Scientist: The target is the ribonuclease VapC, the toxin of a toxin-antitoxin system, and the binder is a 79-residue minibinder.

The target sequence is MIVDVNILLYAVDESSPHHDVAHAWLEDAMNGDVRVGFPWHSLVGFVRIATHPKIFTAPMTGREAWQFVDEWLDHDMAWVPLPTDRHRRVLGRLIDDHYATGNLVPDAHLAALAIEHGVAICSFDTDFARFPEVEWINPLQR

The starting binder is QEEELVKLFSSLSPAERRSVAKEVAMHELIKGIPSEDLYDFRRNPTSEKFKRLLAEEHLRSDFRRVVREAYERQQRRRQ

Co-folded model of the target and the binder:
Amino acid sequence: MIVDVNILLYAVDESSPHHDVAHAWLEDAMNGDVRVGFPWHSLVGFVRIATHPKIFTAPMTGREAWQFVDEWLDHDMAWVPLPTDRHRRVLGRLIDDHYATGNLVPDAHLAALAIEHGVAICSFDTDFARFPEVEWINPLQR
Amino acid sequence: QEEELVKLFSSLSPAERRSVAKEVAMHELIKGIPSEDLYDFRRNPTSEKFKRLLAEEHLRSDFRRVVREAYERQQRRRQ
């Protein structure tokens, strides 16, 4: 499976109403039998937002945010899904077939990664229902 | 529909209003660039600002979901 940005943000933000669900879900996944993929899109988005003063009253420093990245990627179950030679074709098709434009383009990028590696995507974002080619796991739906 | 959602938001505690505003602003930032009006709502989430933001179609779906979740949390705490 691969994880969206919101999984990572909720997992670290103890003030979020989704924190307990996301933290437990990620901990169970990392201690389970299935590899947990961390796309650079999701990791970079995590750092950008966790340090953002207009979202958090006490945002992380860049160093603090990067320590989470290091800790996740040091785990035995962690891997980084990279685009394959097919990424250009798969992503382009998702954009065309599902009208994934504007703010949906990042979702289409993650969906393309999931298709290329034959894995599910884990996300709280209901916009992933738009991509039926991909198995979407929402932690709120158990 | 819009009036019912404004009523639900207005029934939320200050803490739950802040949670709603933070979550929607974060969702917008993940995918794009939140408007200055959305950042202003994040700082001080009044019912008047909420009503104005509902005019933005791309925010309605997220607000509907997040407000209903916040309302349900609030009702559970009352028990």

What is the site like?

Colleague: Binder helix 2 lies across a hydrophobic patch that includes target L9, Y10, I49 and I55, with the target's acidic D107, D125 and D127 nearby. Binder helix 3 meets the target loop around K54. All the structures and binding effects here are computed, not measured.

Scientist: So if I introduce M26Q and K31E into the binder, does binding go down?

Colleague: Yes, predicted binding drops sharply, and the starting design remains the current lead. Binder M26 sits in the hydrophobic patch, while K31 forms salt bridges with target D107, D125 and D127. The variant cannot be placed reliably. A polar amide in the patch and a negative charge facing acids could each be responsible.

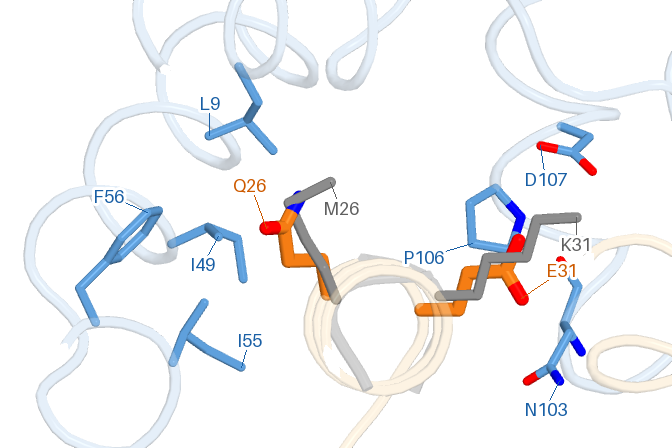
Binder substitutions M26Q and K31E, with old side chains in gray, new ones in orange, and target residues including L9, I49, N103 and D107 in blue. Here and below, any dashes link polar atoms that lie close in one sampled model; some don't hold up in repeat predictions, and the text doesn't count them.

Scientist: Is complex formation favoured or disfavoured by S19N with L29A?

Colleague: Favoured, in the prediction, so this design becomes the current lead. Binder N19 rests against target P17, which serine only grazed. A29 keeps the backbone hydrogen bond to target R48 and the contact with I55, but gives up leucine's packing against R48, I49 and H52. Binder Y39 gains a hydrogen bond to target H52, and binder M26 loses target I49. A smaller side chain may let the helices settle differently, but neither substitution can take the credit alone.

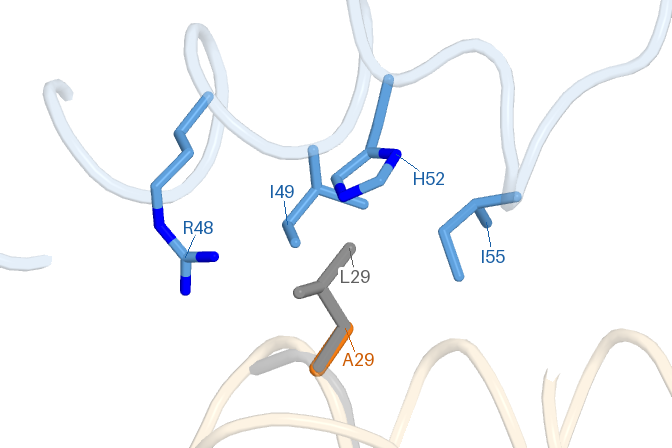
Binder L29A beside target R48, I49, H52 and I55.

Scientist: Tell me if E23F compromises binding.

Colleague: Yes, modelled binding is badly compromised. Binder E23 hydrogen-bonds to target Y10 and H18, whereas phenylalanine only lies against them. Binder M26 also picks up target F56, and binder A29 loses target I55. I infer that ring packing cannot replace those hydrogen bonds.

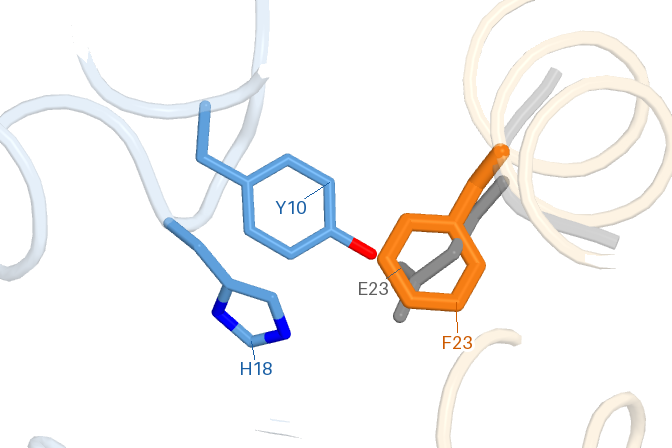
Binder E23F beside target Y10 and H18.

Scientist: What's the likely effect of S61R?

Colleague: Likely a loss in binding, by the prediction. Binder S61, in helix 5, has no lasting target contact, and arginine there forms a salt bridge with target D127. That contact doesn't explain the loss, though immobilising and desolvating a long charged side chain can cost more than a bridge returns.

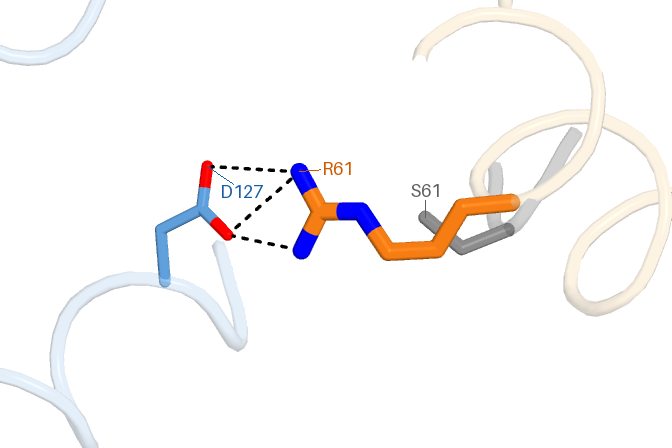
Binder S61R beside target D127.

Scientist: Is the design with E23D and Y39D a poorer binder than the current lead?

Colleague: Yes, it is predicted to be much poorer, with no dependable bound arrangement. Aspartate is shorter than glutamate and may not reach target Y10 and H18. In binder helix 3, Y39D removes a ring that lies against target H52 and K54, along with its hydrogen bond to H52. Either change could matter.

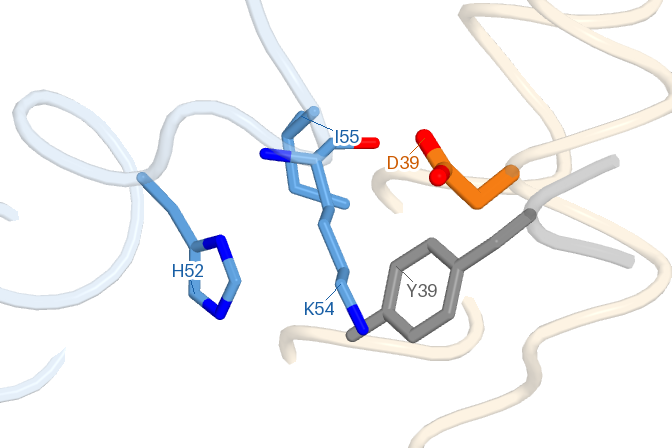
Binder Y39D beside target H52, K54 and I55.

Scientist: If I introduce H27Q and E28A, does binding go down?

Colleague: Yes, computed binding drops. In the current lead, H27 only brushes target D125 and D127, and binder E28 skims target N103. Q27 hydrogen-bonds to target Y10, while A28 makes no persistent contact. Packing shifts too: binder I33 gains target N103, for example, but binder N19 and A29 lose target P17 and I55, respectively. The rearrangement seems a poor trade.

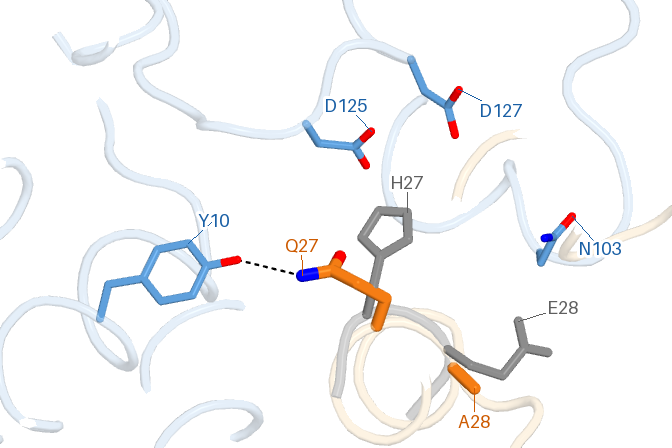
Binder H27Q and E28A with target Y10, N103, D125 and D127.

Scientist: Do E23D and G32K together favour or disfavour complex formation?

Colleague: They strongly disfavour it in the prediction, and the binder's placement becomes uncertain. Shortening E23 again puts its bonds to target Y10 and H18 at risk. Binder G32 sits in a loop, just touching target N103, and may allow a turn that lysine finds difficult. The effects can't be separated.

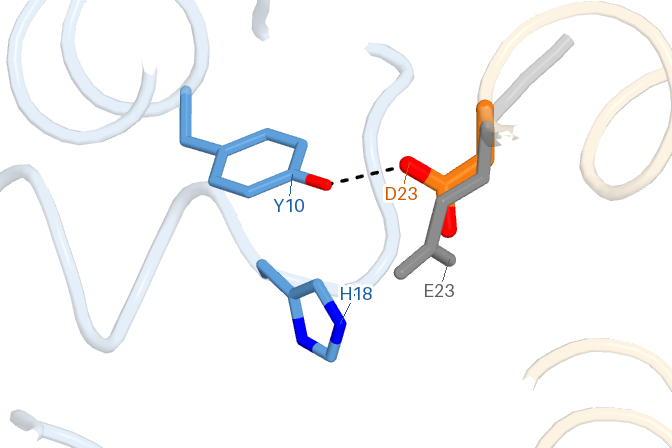
Binder E23D beside target Y10 and H18.

Scientist: Tell me if H27Q alone compromises binding.

Colleague: Yes, predicted binding suffers severely. Binder Q27 again trades light contact with target D125 and D127 for a hydrogen bond to target Y10, which binder E23 now also leans against. Those contacts don't explain so large a loss. Since the paired design fares less badly, E28A appears to soften it.

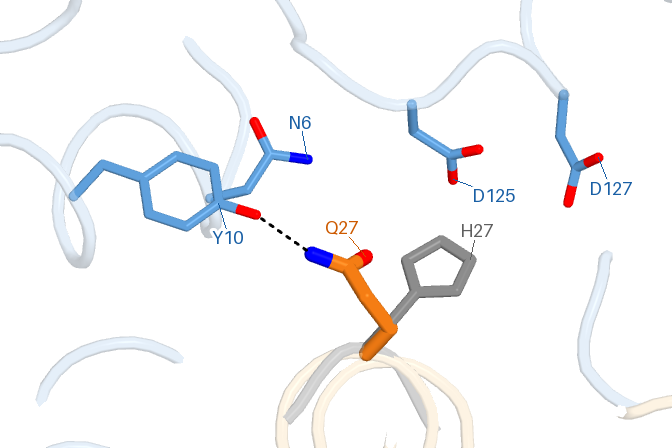
Binder H27Q with target N6, Y10, D125 and D127.

Scientist: What's the likely effect of A29I with I30L?

Colleague: A large loss in binding is expected, and no trustworthy complex emerges. Binder A29 lies against target I55, and binder I30 fits against target V5, N6 and L9. Both replacements are hydrophobic, so shape is the plausible problem: branching near the backbone is added at 29 and moved outward at 30.

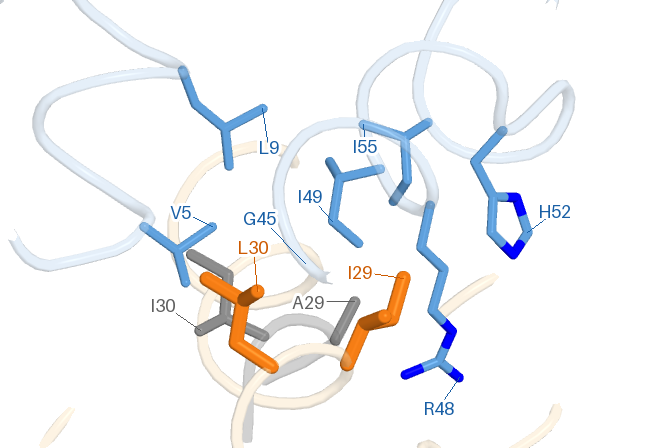
Binder A29I and I30L with target residues including V5, L9, R48 and I55.

Scientist: Is the design with E23Y and M26D a poorer binder than the current lead?

Colleague: Yes, far poorer as modelled, and its position on the target is unresolved. Tyrosine removes the carboxylate that bonds to target Y10 and H18. Aspartate puts a charge where methionine nestles against target L9, Y10 and I55. Both are plausibly costly.

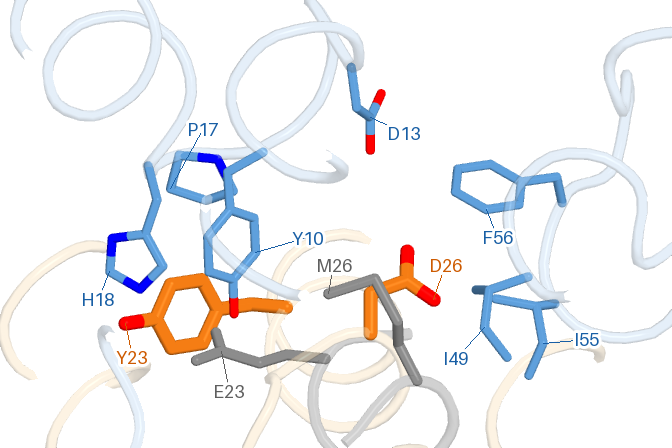
Binder E23Y and M26D, laid onto the earlier design's pose, with target residues including Y10, H18, I49 and I55.

Scientist: So if I introduce Y71M, does binding go down?

Colleague: Yes, it falls steeply in the prediction. Position 71 is in binder helix 5, and neither side chain keeps contact with the target, so the contacts offer no explanation.

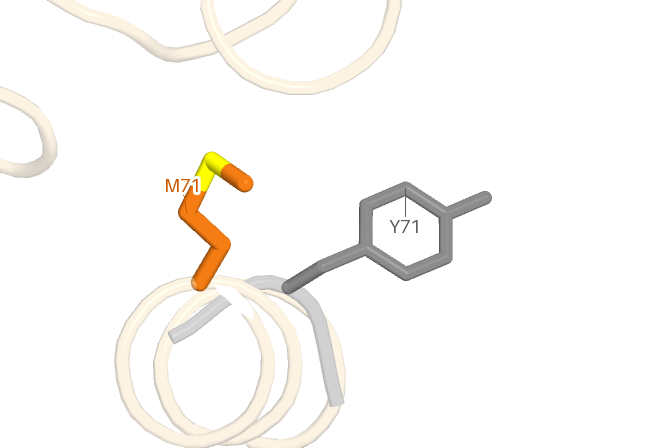
Binder Y71M, with the old binder laid onto the new pose and no target residue close enough to draw.

Scientist: Is complex formation favoured or disfavoured by I30Q with R73N?

Colleague: Disfavoured, as computed. Binder Q30 keeps isoleucine's contacts with target V5, N6 and L9, adding I49 and a hydrogen bond to N6. In binder helix 5, N73 hardly reaches target P17, where arginine rested. Binder N19 loses P17 too, and binder A29 moves from target I55 to I49. Uncovering the proline or partly burying an amide may outweigh the gains.

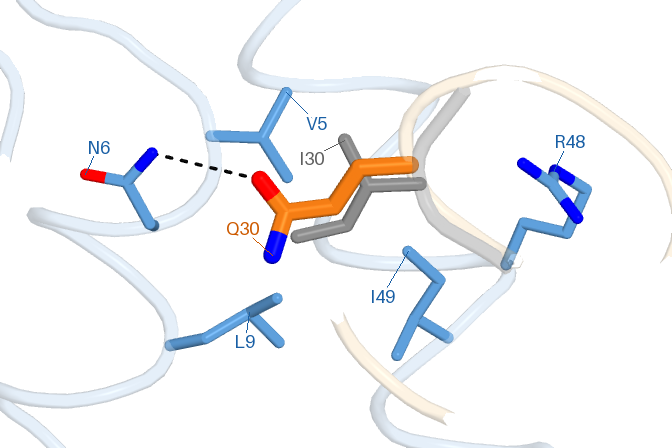
Binder I30Q with target V5, N6, L9, R48 and I49.

Scientist: Tell me if S10N compromises binding.

Colleague: It doesn't; it strengthens predicted binding, and the current lead now carries S10N, S19N and L29A. Neither serine nor asparagine at this position in binder helix 1 steadily touches the target. Any benefit is presumably indirect, and the contacts don't reveal it.

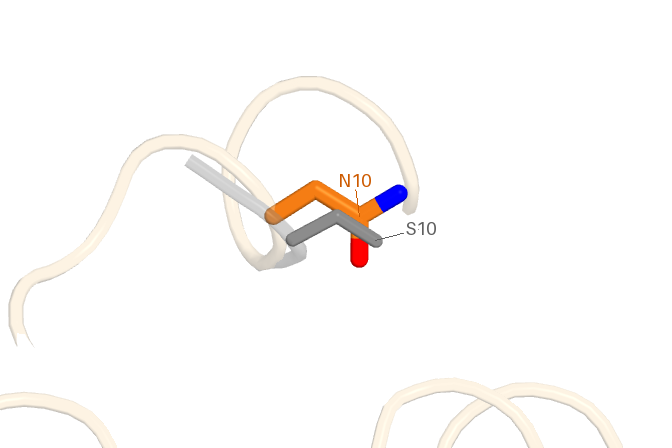
Binder S10N, with no target residue close enough to draw.

Scientist: What's the likely effect of Y71M on this background?

Colleague: Likely no real change in computed binding, and it isn't carried forward. Again, neither side chain engages the target. The same substitution is very costly without S10N, so its effect may depend on background, or reflect variability in the predictions.

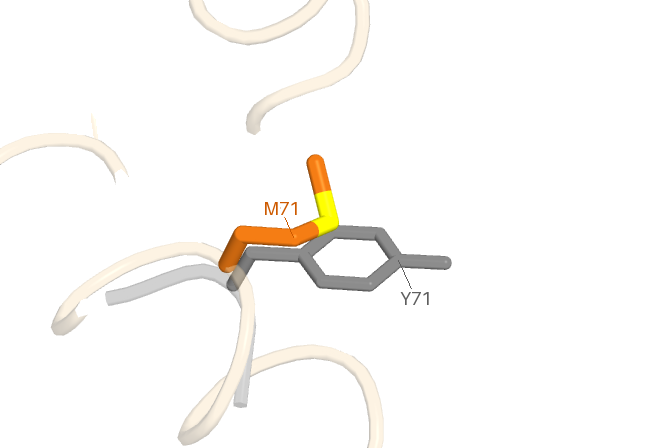
Binder Y71M, with no target residue near enough to show.

Scientist: Is the design combining E23F and Y71M a poorer binder than the current lead?

Colleague: Yes, it is expected to be far poorer. Binder F23 lies against target Y10, P17 and H18 but lacks glutamate's hydrogen bonds, while M71 stays off the interface. Since Y71M alone is about neutral here, E23F is the probable cause.

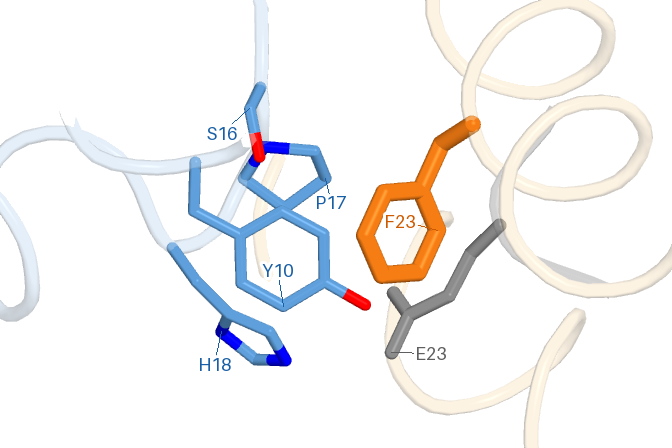
Binder E23F with target Y10, S16, P17 and H18.

Scientist: If I introduce A25P and E69K, does binding go down?

Colleague: Yes, modelled binding drops. Binder position 25 only grazes target I55 either way. In helix 5, K69 loses glutamate's faint contact with target H18 and L140. Binder E23 also loses its hydrogen bond to target Y10, perhaps because proline distorts helix 2, though the charge reversal may contribute.

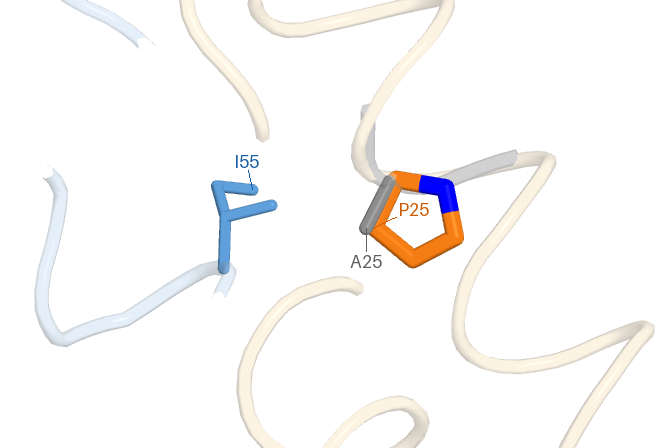
Binder A25P beside target I55.

Scientist: Is complex formation favoured or disfavoured by E23F alone in the current lead?

Colleague: Strongly disfavoured, in the prediction. Hydrogen bonds to target Y10 and H18 again give way to packing. Binder M26 gains target F56 and binder A29 gains target I49, but added hydrophobic contact apparently doesn't compensate.

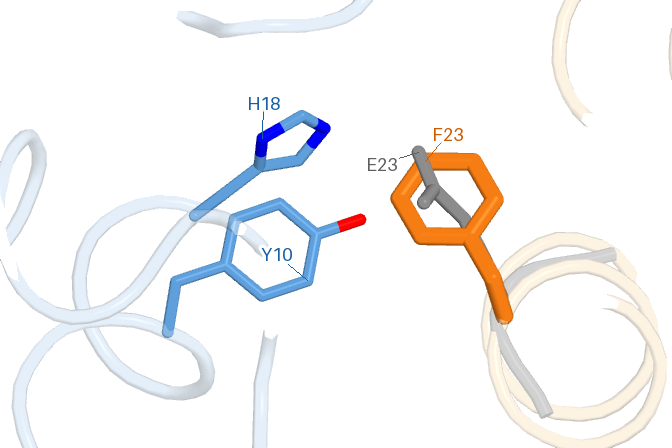
Binder E23F next to target Y10 and H18.

Scientist: Which design is best overall?

Colleague: The one carrying S10N, S19N and L29A. It is predicted to bind far better than the start, with a confidently modelled interface.

Its sequence is QEEELVKLFNSLSPAERRNVAKEVAMHEAIKGIPSEDLYDFRRNPTSEKFKRLLAEEHLRSDFRRVVREAYERQQRRRQ

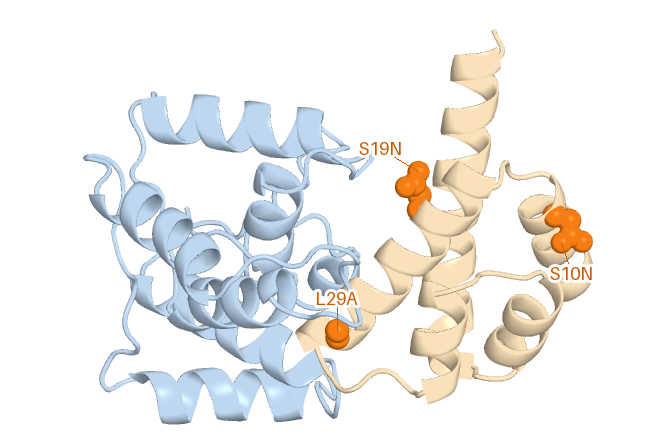
The whole final complex, with the target in pale blue, the binder in pale orange, and the side chains changed by S10N, S19N and L29A as orange spheres.

Scientist: So what does this target want from a binder?

Colleague: The predictions favour an interface carried by binder helix 2. It needs hydrophobic side chains at M26, against target L9, Y10, I49 and I55, and at I30, against target V5, N6 and L9. Around them, binder E23 hydrogen-bonds to target Y10 and H18, binder H27 bonds to target D125 in the final design, and binder K31 offers a positive charge to the acidic cluster. Single substitutions support keeping E23 and H27, while the evidence for M26, I30 and K31 comes from pairs.

Small A29 and N19 are favoured together, with binder Y39 against target H52 and K54, and binder N10 helps for reasons unseen. Binder K22 and E36 form salt bridges with target D13 and K54, respectively, binder R42 bonds to the backbone of target I55, and binder R73 covers target P17, though none is tested alone.

The predictions argue against phenylalanine at binder position 23, glutamine at 27 and arginine at 61. More tentatively, they disfavour shortening E23, polar residues at 26 or 30, acids at 31 or 39, altered branching at 29 and 30, and proline within helix 2. Several poorer designs gain contacts, so a new contact is worth judging by what it displaces.